# Fitting a nanobody to a plasmid maintenance killer protein

How does a binder hold a surface where oily side chains lie among charges of both signs? It has to cover leucine and aromatic rings while finding partners for arginines, acids and exposed backbone. That is the problem posed by this site on the plasmid maintenance system killer protein from the Terrabacteria group. Every structure and every effect on binding here comes from a computer prediction, and none from measurement.

Target sequence: MRFKDRDIEAFWLDSSRFIPRRVPPELRRSLFRKLQMLDAAEASGSLNDLRVPPSNRLERLSGDRAGCYSIRVNRQWRLCFLWTKHGIEGVELVDYH

Starting nanobody: EVQLVESGGGLVQTGGSLRLSCTASGSMSIFHVMGWYRQVPGTQYELVAGITIGGRASYEDSVKGRFTISRDNAKNTLYLQMNSLKPEDTGMYYCAGRRADETSASWGQGTQVTVSS

Folding the sequences together gives this model.
């Protein structure tokens, strides 16, 4: 998968060494697990795999992010991404307040 | 335990090219994701390029079009082809690889790249 956010890409490669300052420490494990789910869905070629667990709340976005999908990291933070024929692209951690 | 060893660094003039190699002591196919980091003295590490086991590459904006990451699992080697080098590309370059079931990457010792004006 390819990233929009460089700090999240560095975290994905080595989450013990590169922790994004904007991510609270208590969310670090959850963020990495959600990234693993995106990666696995890309490898299987199945977007619908992201509907499990239901807490992902897989959603097709509208408005400013029309054409993107999201899964929740928690009630505030989401991973947004494009599902393309080349795989997952534009992975971005977004603060939804 | 798989070790990573970088080579191919050196001194080059602006506009020159270098090819960095990172050789794994065992099967590189265990690494789900690999990348090249660089550090300029007094700065944080910067992820320059990443590559998945499937061969999908990503690049820092400042190196797009100039650098190419590739992996050859049969040769257990990761490459970084660096073209049109600039003085701001000067730094220590590190190879890193992470297994699918781990949170921490394995790192090489680094190779120095120096680009003179």
């Amino acid at each position: 998968m390819r990233f929009k956010d460089r700090d999240i890409e560095a975290f994905w490669l080595d989450s013990s060494r590169f922790i994004p300052r904007r991510v609270p420490p208590e969310l670090r494990r959850s963020l990495f697990r959600k990234l693993q789910m995106l990666d696995a869905a890309e490898a299987s070629g199945s977007l619908n795999d992201l509907r499990v667990p239901p807490s992902n709340r897989l959603e097709r976005l509208s408005g400013d992010r029309a054409g993107c999908y999201s899964i929740r990291v928690n009630r505030q933070w989401r991973l947004c991404f494009l599902w393309t024929k080349h795989g997952i692209e534009g992975v971005e951690l977004v603060d939804y307040h | 335990e798989v070790q990573l060893v970088e080579s191919g660094g050196g001194l080059v003039q602006t506009g020159g090219s270098l090819r960095l190699s990172c050789t794994a002591s065992g099967s590189m196919s265990i690494f789900h994701v690999m990348g090249w980091y660089r550090q300029v003295p007094g700065t944080q590490y910067e992820l320059v390029a990443g590559i998945t086991i499937g061969g999908r590459a990503s690049y820092e904006d400042s190196v797009k079009g100039r650098f190419t990451i590739s992996r050859d699992n049969a040769k257990n080697t990761l490459y970084l082809q660096m073209n049109s080098l600039k003085p701001e590309d000067t730094g220590m370059y590190y190879c890193a690889g992470r297994r699918a079931d781990e949170t921490s990457a394995s790192w090489g010792q680094g190779t120095q790249v120096t680009v003179s004006s």

Numbering runs sequentially along each chain and follows no antibody scheme. Each round changes the best design so far, called the reference.

In the starting model, the binder's V33, Y37, Y45 and W107 cover the target's L13 and F18 between them. CDR2 lies by the target's N-terminus and E9, CDR3 follows target residues W12 to S16, and H32 in CDR1 hydrogen-bonds to the target's D39.

## The CDR3 loop and the CDR2 strand

Round 1. What happens when neighbouring CDR3 residues change together, as T103P/S104G?

Result: The variant ranks about level with the start, which remains the reference. Position 103 stops packing on the target's F32 but keeps its backbone bonds to S15 and adds one to S16. Glycine gives up the hydrogen bond from S104 to the target's S16, while the binder's A57 gains a backbone bond to target R2. Gains and losses may cancel.

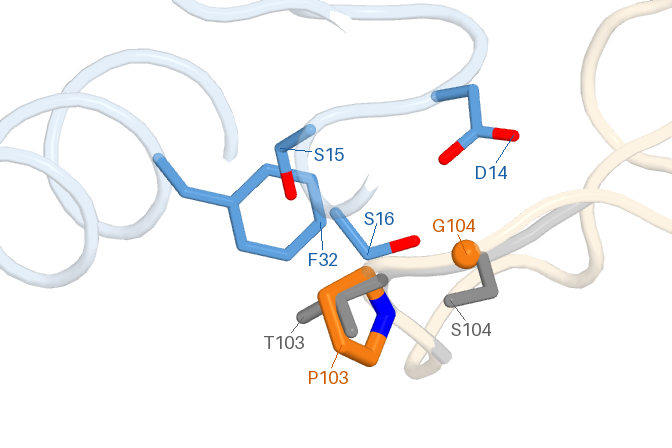
T103P/S104G beside target D14, S15, S16 and F32, with old side chains gray, new ones orange and target residues blue. Each close-up shows one of several predicted models, with close polar atoms joined by dashes; the text goes by what most predictions agree on, which may be fewer bonds.

Round 2. How does S58V, in CDR2, fare?

Result: Computed binding goes down, and the change is dropped. Serine hydrogen-bonds to the target's E9, which valine's side chain cannot do. The variant has no reliable pose, so we can only infer that a branched hydrocarbon suits this charged patch poorly.

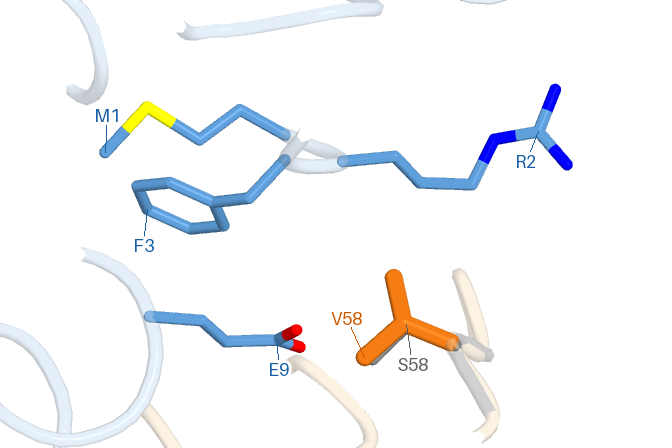
S58V laid onto the earlier design's pose, near target M1, R2, F3 and E9.

Round 3. What about R56M/S58D, in the same strand?

Result: The pair is expected to enhance affinity and becomes the reference. R56 forms salt bridges with the target's E42 and E89 and bonds to the backbone of H86 and I88, but it also sits near the target's positive R2. Methionine gives up those links and packs on R2.

D58 makes a salt bridge with R2 and a hydrogen bond to the target's F3 backbone, although it lies close to the like-charged E9. The binder's A57 adds a backbone bond to R2. Replacing repulsion at R2 with attraction plausibly helps, but this round cannot divide the credit.

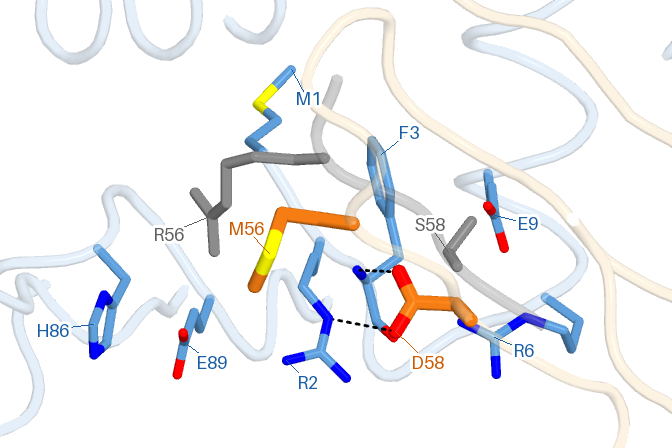
R56M/S58D with target M1, R2, F3, R6, E9, H86 and E89.

Round 4. What does an aromatic ring do in CDR3, with E102Y?

Result: Computed binding hardly moves, so E102 stays. Glutamate and tyrosine both merely graze the target's F32, which suggests that neither is placed to contribute much.

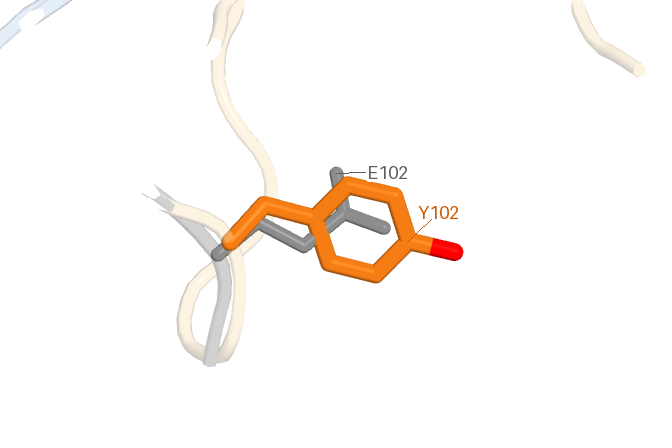
E102Y, with no target residue close enough to draw.

Round 5. How does the interface respond to R98I, also in CDR3?

Result: The variant ranks far worse and is set aside. R98 hydrogen-bonds to the backbone of the target's W12 and L13 and packs against both, as well as F32. Isoleucine is shorter and has no side-chain donors, which may explain why no dependable pose emerges.

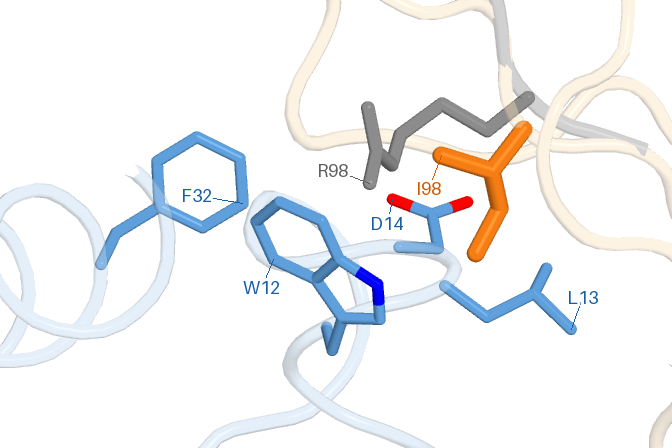
R98I laid onto the earlier design's pose, beside target W12, L13, D14 and F32.

Round 6. Back in CDR2, what follows from D58T?

Result: Computed binding falls steeply, and D58 is retained. Threonine hydrogen-bonds to the target's E9 but loses the R2 salt bridge and the bond to F3. The binder's A57 and Y59 also lose their backbone bonds to target R2 and R6, and L47 comes away from target A10. The carboxylate appears to hold a whole stretch of the binder in place.

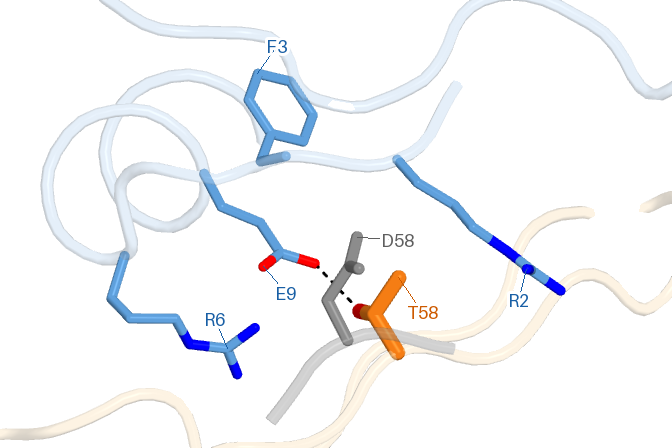
D58T among target R2, F3, R6 and E9.

## Along CDR3

Round 7. What does G97F do at the base of the loop?

Result: It underperforms in silico and is discarded. Neither residue makes steady contact with the target, yet other contacts shift. The binder's W107 gains packing on target L13, while Y37 and L47 lose their contacts with target A10 and D58 loses its bond to F3. The ring may crowd the binder's own residues and alter how it sits.

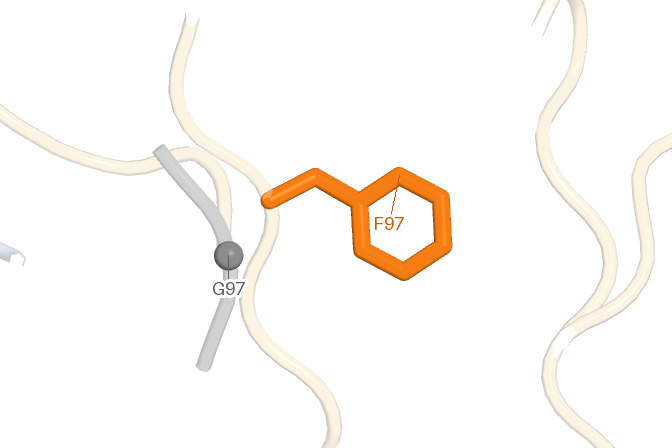
G97F, with no target residue near enough to show.

Round 8. What is the effect of S104P?

Result: This change is expected to reduce affinity sharply, so serine stays. The hydroxyl that bonds to the target's S16 is gone, and the complex cannot be placed with confidence. Round 1 tolerated glycine here, albeit with a second change, so proline's rigid ring and missing backbone NH are the likelier causes.

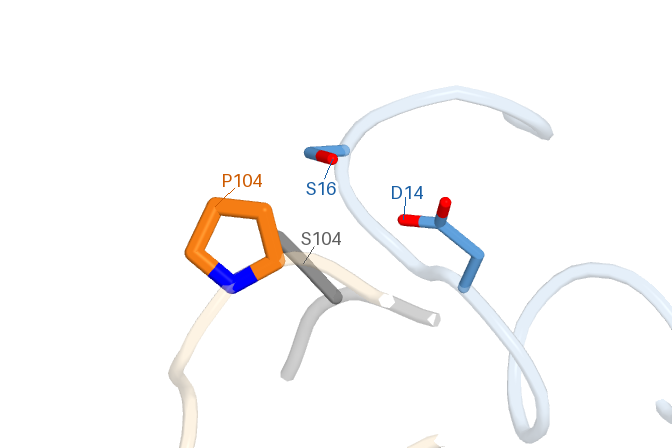
S104P next to target D14 and S16.

Round 9. And if position 98 takes leucine, as R98L?

Result: The variant ranks far below the reference and is not kept. As with isoleucine, the pose is uncertain. Leucine might cover some hydrophobic surface, but it cannot replace arginine's bonds to the target's W12 and L13 backbone.

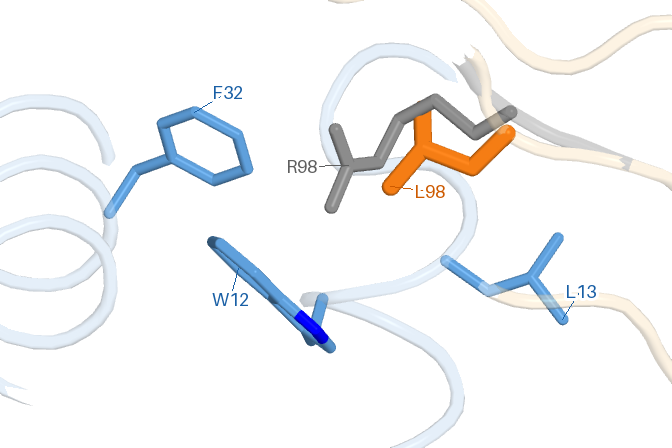
R98L laid onto the earlier design's pose, with target W12, L13 and F32.

Round 10. What happens at the two ends of CDR3 with A96N/A105Y?

Result: Computed binding drops a long way, and both alanines remain. A96 only brushes the target's L13, whereas A105 packs on the target's D14 and bonds to it through the backbone. Larger residues may not fit, but with two changes and no trustworthy pose, neither can be singled out.

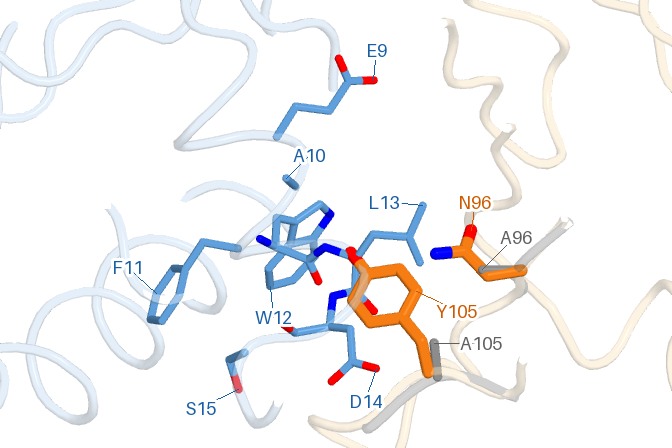
A96N/A105Y laid onto the earlier design's pose, along target residues E9 to S15.

Round 11. What does a positive charge do in mid-loop, with A100K?

Result: It outperforms the reference in silico and takes its place. Alanine has no steady target contact, and lysine just reaches the target's D39. Elsewhere, the binder's Y45 gains a hydrogen bond to target R17, and T103 gains a backbone bond to target S16. Loose attraction to D39 is plausible, but no salt bridge appears, and the contacts explain the gain only in part.

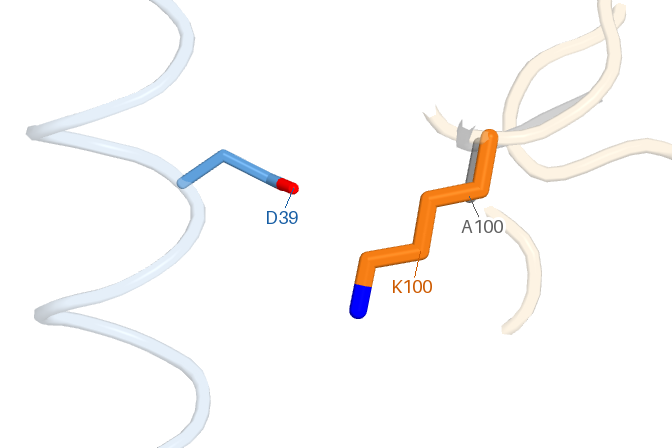
A100K and target D39.

Round 12. Does the neighbouring charge matter, as tested by D101Q?

Result: The ranking is essentially unchanged, and D101 stays. Aspartate skims the target's Q36, while glutamine has no lasting contact. The binder's A105 gains packing on target L13 and T103 loses its backbone bond to S16, with little net effect.

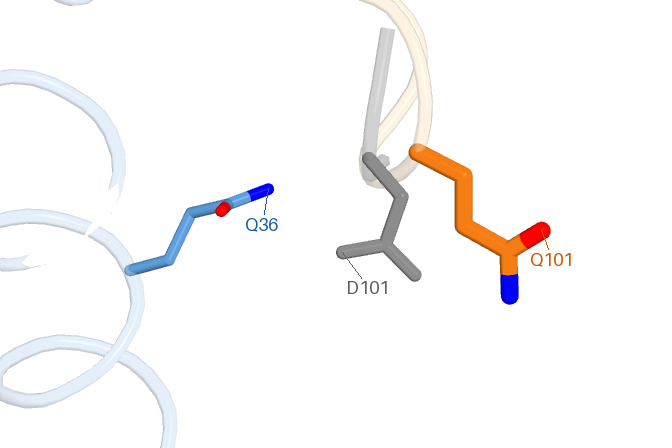
D101Q near target Q36.

Round 13. What comes of reversing a charge with R98E?

Result: The variant underperforms badly in silico, leaving R98 in place. No reliable pose is found. Glutamate cannot donate hydrogen bonds to the target's W12 and L13 backbone, and it would bring negative charge near D14. Every replacement tried here lacks arginine's reach and its donors, the simplest shared explanation.

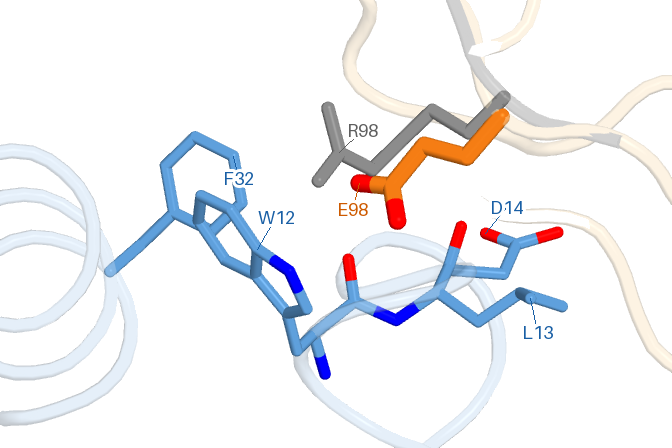
R98E laid onto the earlier design's pose, by target W12, L13, D14 and F32.

## CDR2 and the return of CDR3 to the framework

Round 14. What does one added methyl group do in CDR2, with G50A?

Result: Computed binding goes up, making this the reference. Glycine scarcely meets the target's E9, whereas alanine packs on it, and the binder's D58 now does too. The methyl probably fills a small gap. The bond from Y45 to the target's R17 disappears, so it is evidently dispensable.

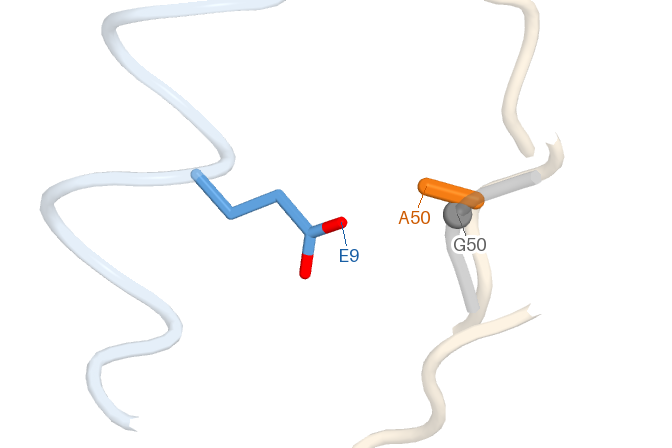
G50A against target E9.

Round 15. How do two rings fare in CDR2, as T52F/D58F?

Result: The pair ranks much worse and is dropped. T52 makes only glancing contact with the target's M1, but D58 by now forms salt bridges with both R2 and R6. Losing those could account for the fall, as could crowding from either ring. The pose is too uncertain to decide.

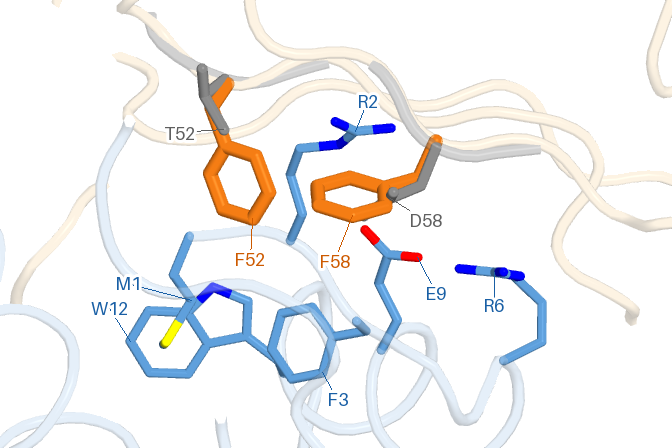
T52F/D58F laid onto the earlier design's pose, near target M1, R2, F3, R6, E9 and W12.

Round 16. What about Y59G/A105V, with one change in CDR2 and one in CDR3?

Result: A large loss of affinity is predicted, and neither change is kept. Y59 bonds through its backbone to the target's R6, as A105 does to D14. Glycine may loosen the strand, and valine may crowd D14. Without a dependable pose or single changes, both ideas remain guesses.

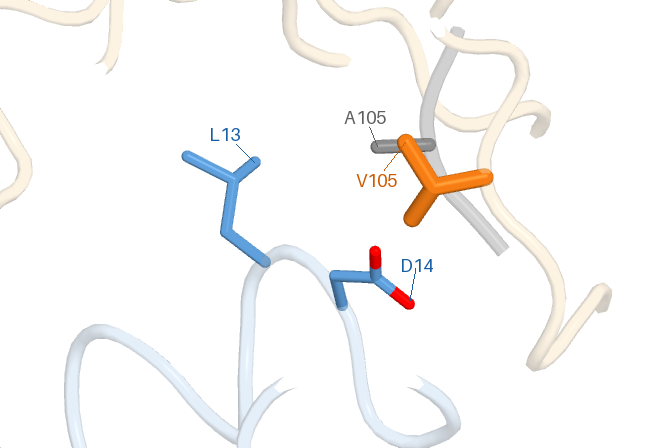
A105V beside target L13 and D14.

Round 17. How does a long, charged side chain behave with S104R?

Result: Computed binding stays about the same, and so does the reference. Arginine loses serine's hydrogen bond to the target's S16 and only brushes D14 and S16. That bond therefore seems optional, supporting the idea that proline's trouble lies in the backbone.

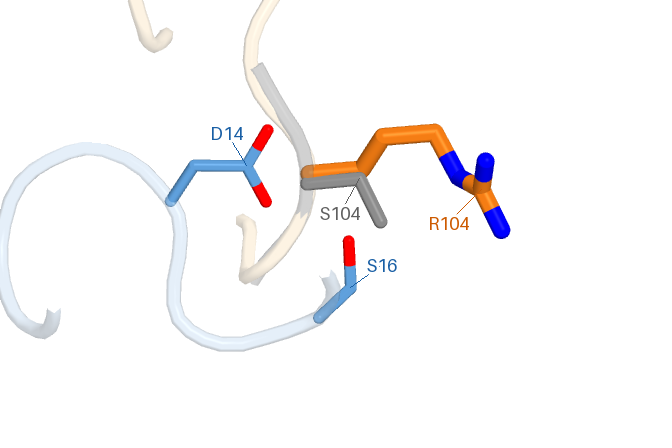
S104R with target D14 and S16.

Round 18. What happens when D58S restores the starting residue?

Result: The reversal is expected to reduce affinity, so aspartate stays. Serine recovers its bond to the target's E9 but gives up the R2 and R6 salt bridges and the F3 bond. The binder's A50 and Y59 lose their contacts too, and new ones from L47, M56 and D101 do not compensate. This isolates a predicted benefit of D58, at least in the present background.

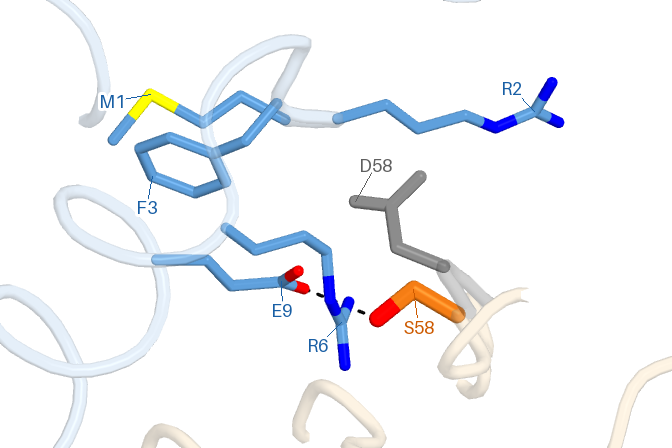
D58S among target M1, R2, F3, R6 and E9.

Round 19. What does a hydroxyl do next door, with A57S?

Result: The variant ranks alongside the reference, which keeps alanine. Both residues bond to the target's R2 through the backbone, so the side chain probably matters little. A new bond from the binder's D101 to target Q36 brings no clear gain.

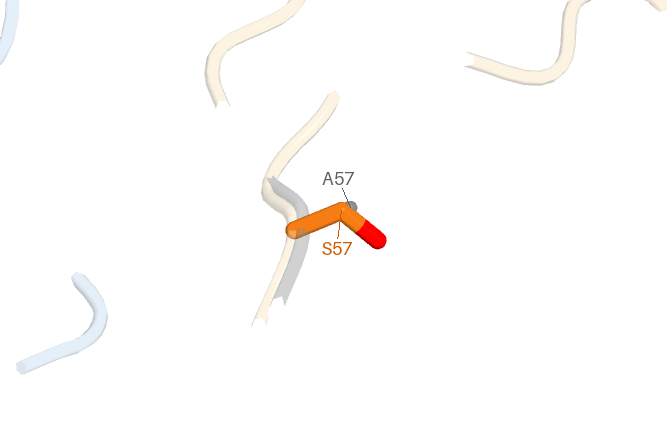
A57S, with no target residue close enough to draw.

## What this target wants

The best design is the one from round 14, carrying G50A/R56M/S58D/A100K. It ranks far better than the start, and its interface is predicted with confidence.

Final nanobody: EVQLVESGGGLVQTGGSLRLSCTASGSMSIFHVMGWYRQVPGTQYELVAAITIGGMADYEDSVKGRFTISRDNAKNTLYLQMNSLKPEDTGMYYCAGRRKDETSASWGQGTQVTVSS

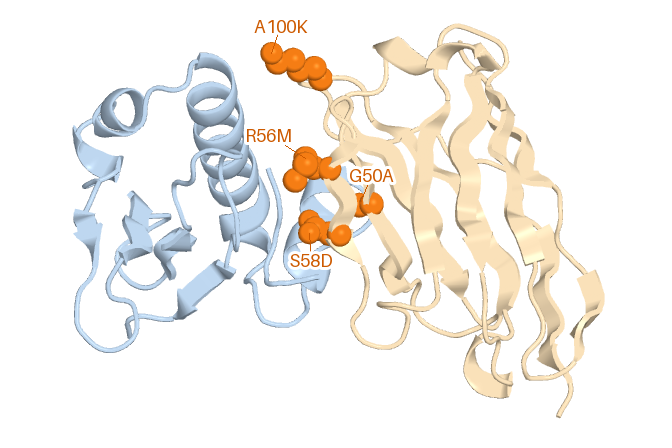
The whole final complex, with the target pale blue, the binder pale orange and side chains that differ from the start as orange spheres.

The predictions favor two anchors on the binder. Arginine at 98 bonds to the target's W12 and L13 backbone while packing on those residues and F32. Aspartate at 58 pairs with the target's R2 and R6 and bonds to F3, despite the nearby E9. Around them, the models favor alanine at 50 against target E9 and lysine at 100 near target D39. Methionine at 56 packs on R2, though it is never tested alone.

The binder's V33, Y37, Y45, L47 and W107 supply hydrophobic cover, and H32 bonds to target D39, but these positions are never varied. Binder residues 57, 59, 103 and 105 contribute backbone bonds. Positions 57, 101, 102 and 104 offer some freedom of side chain.

The predictions disfavor replacing either anchor, adding a bulky ring at 97 or placing proline at 104. Enlarging A105 also deserves caution, although that evidence comes only from paired changes.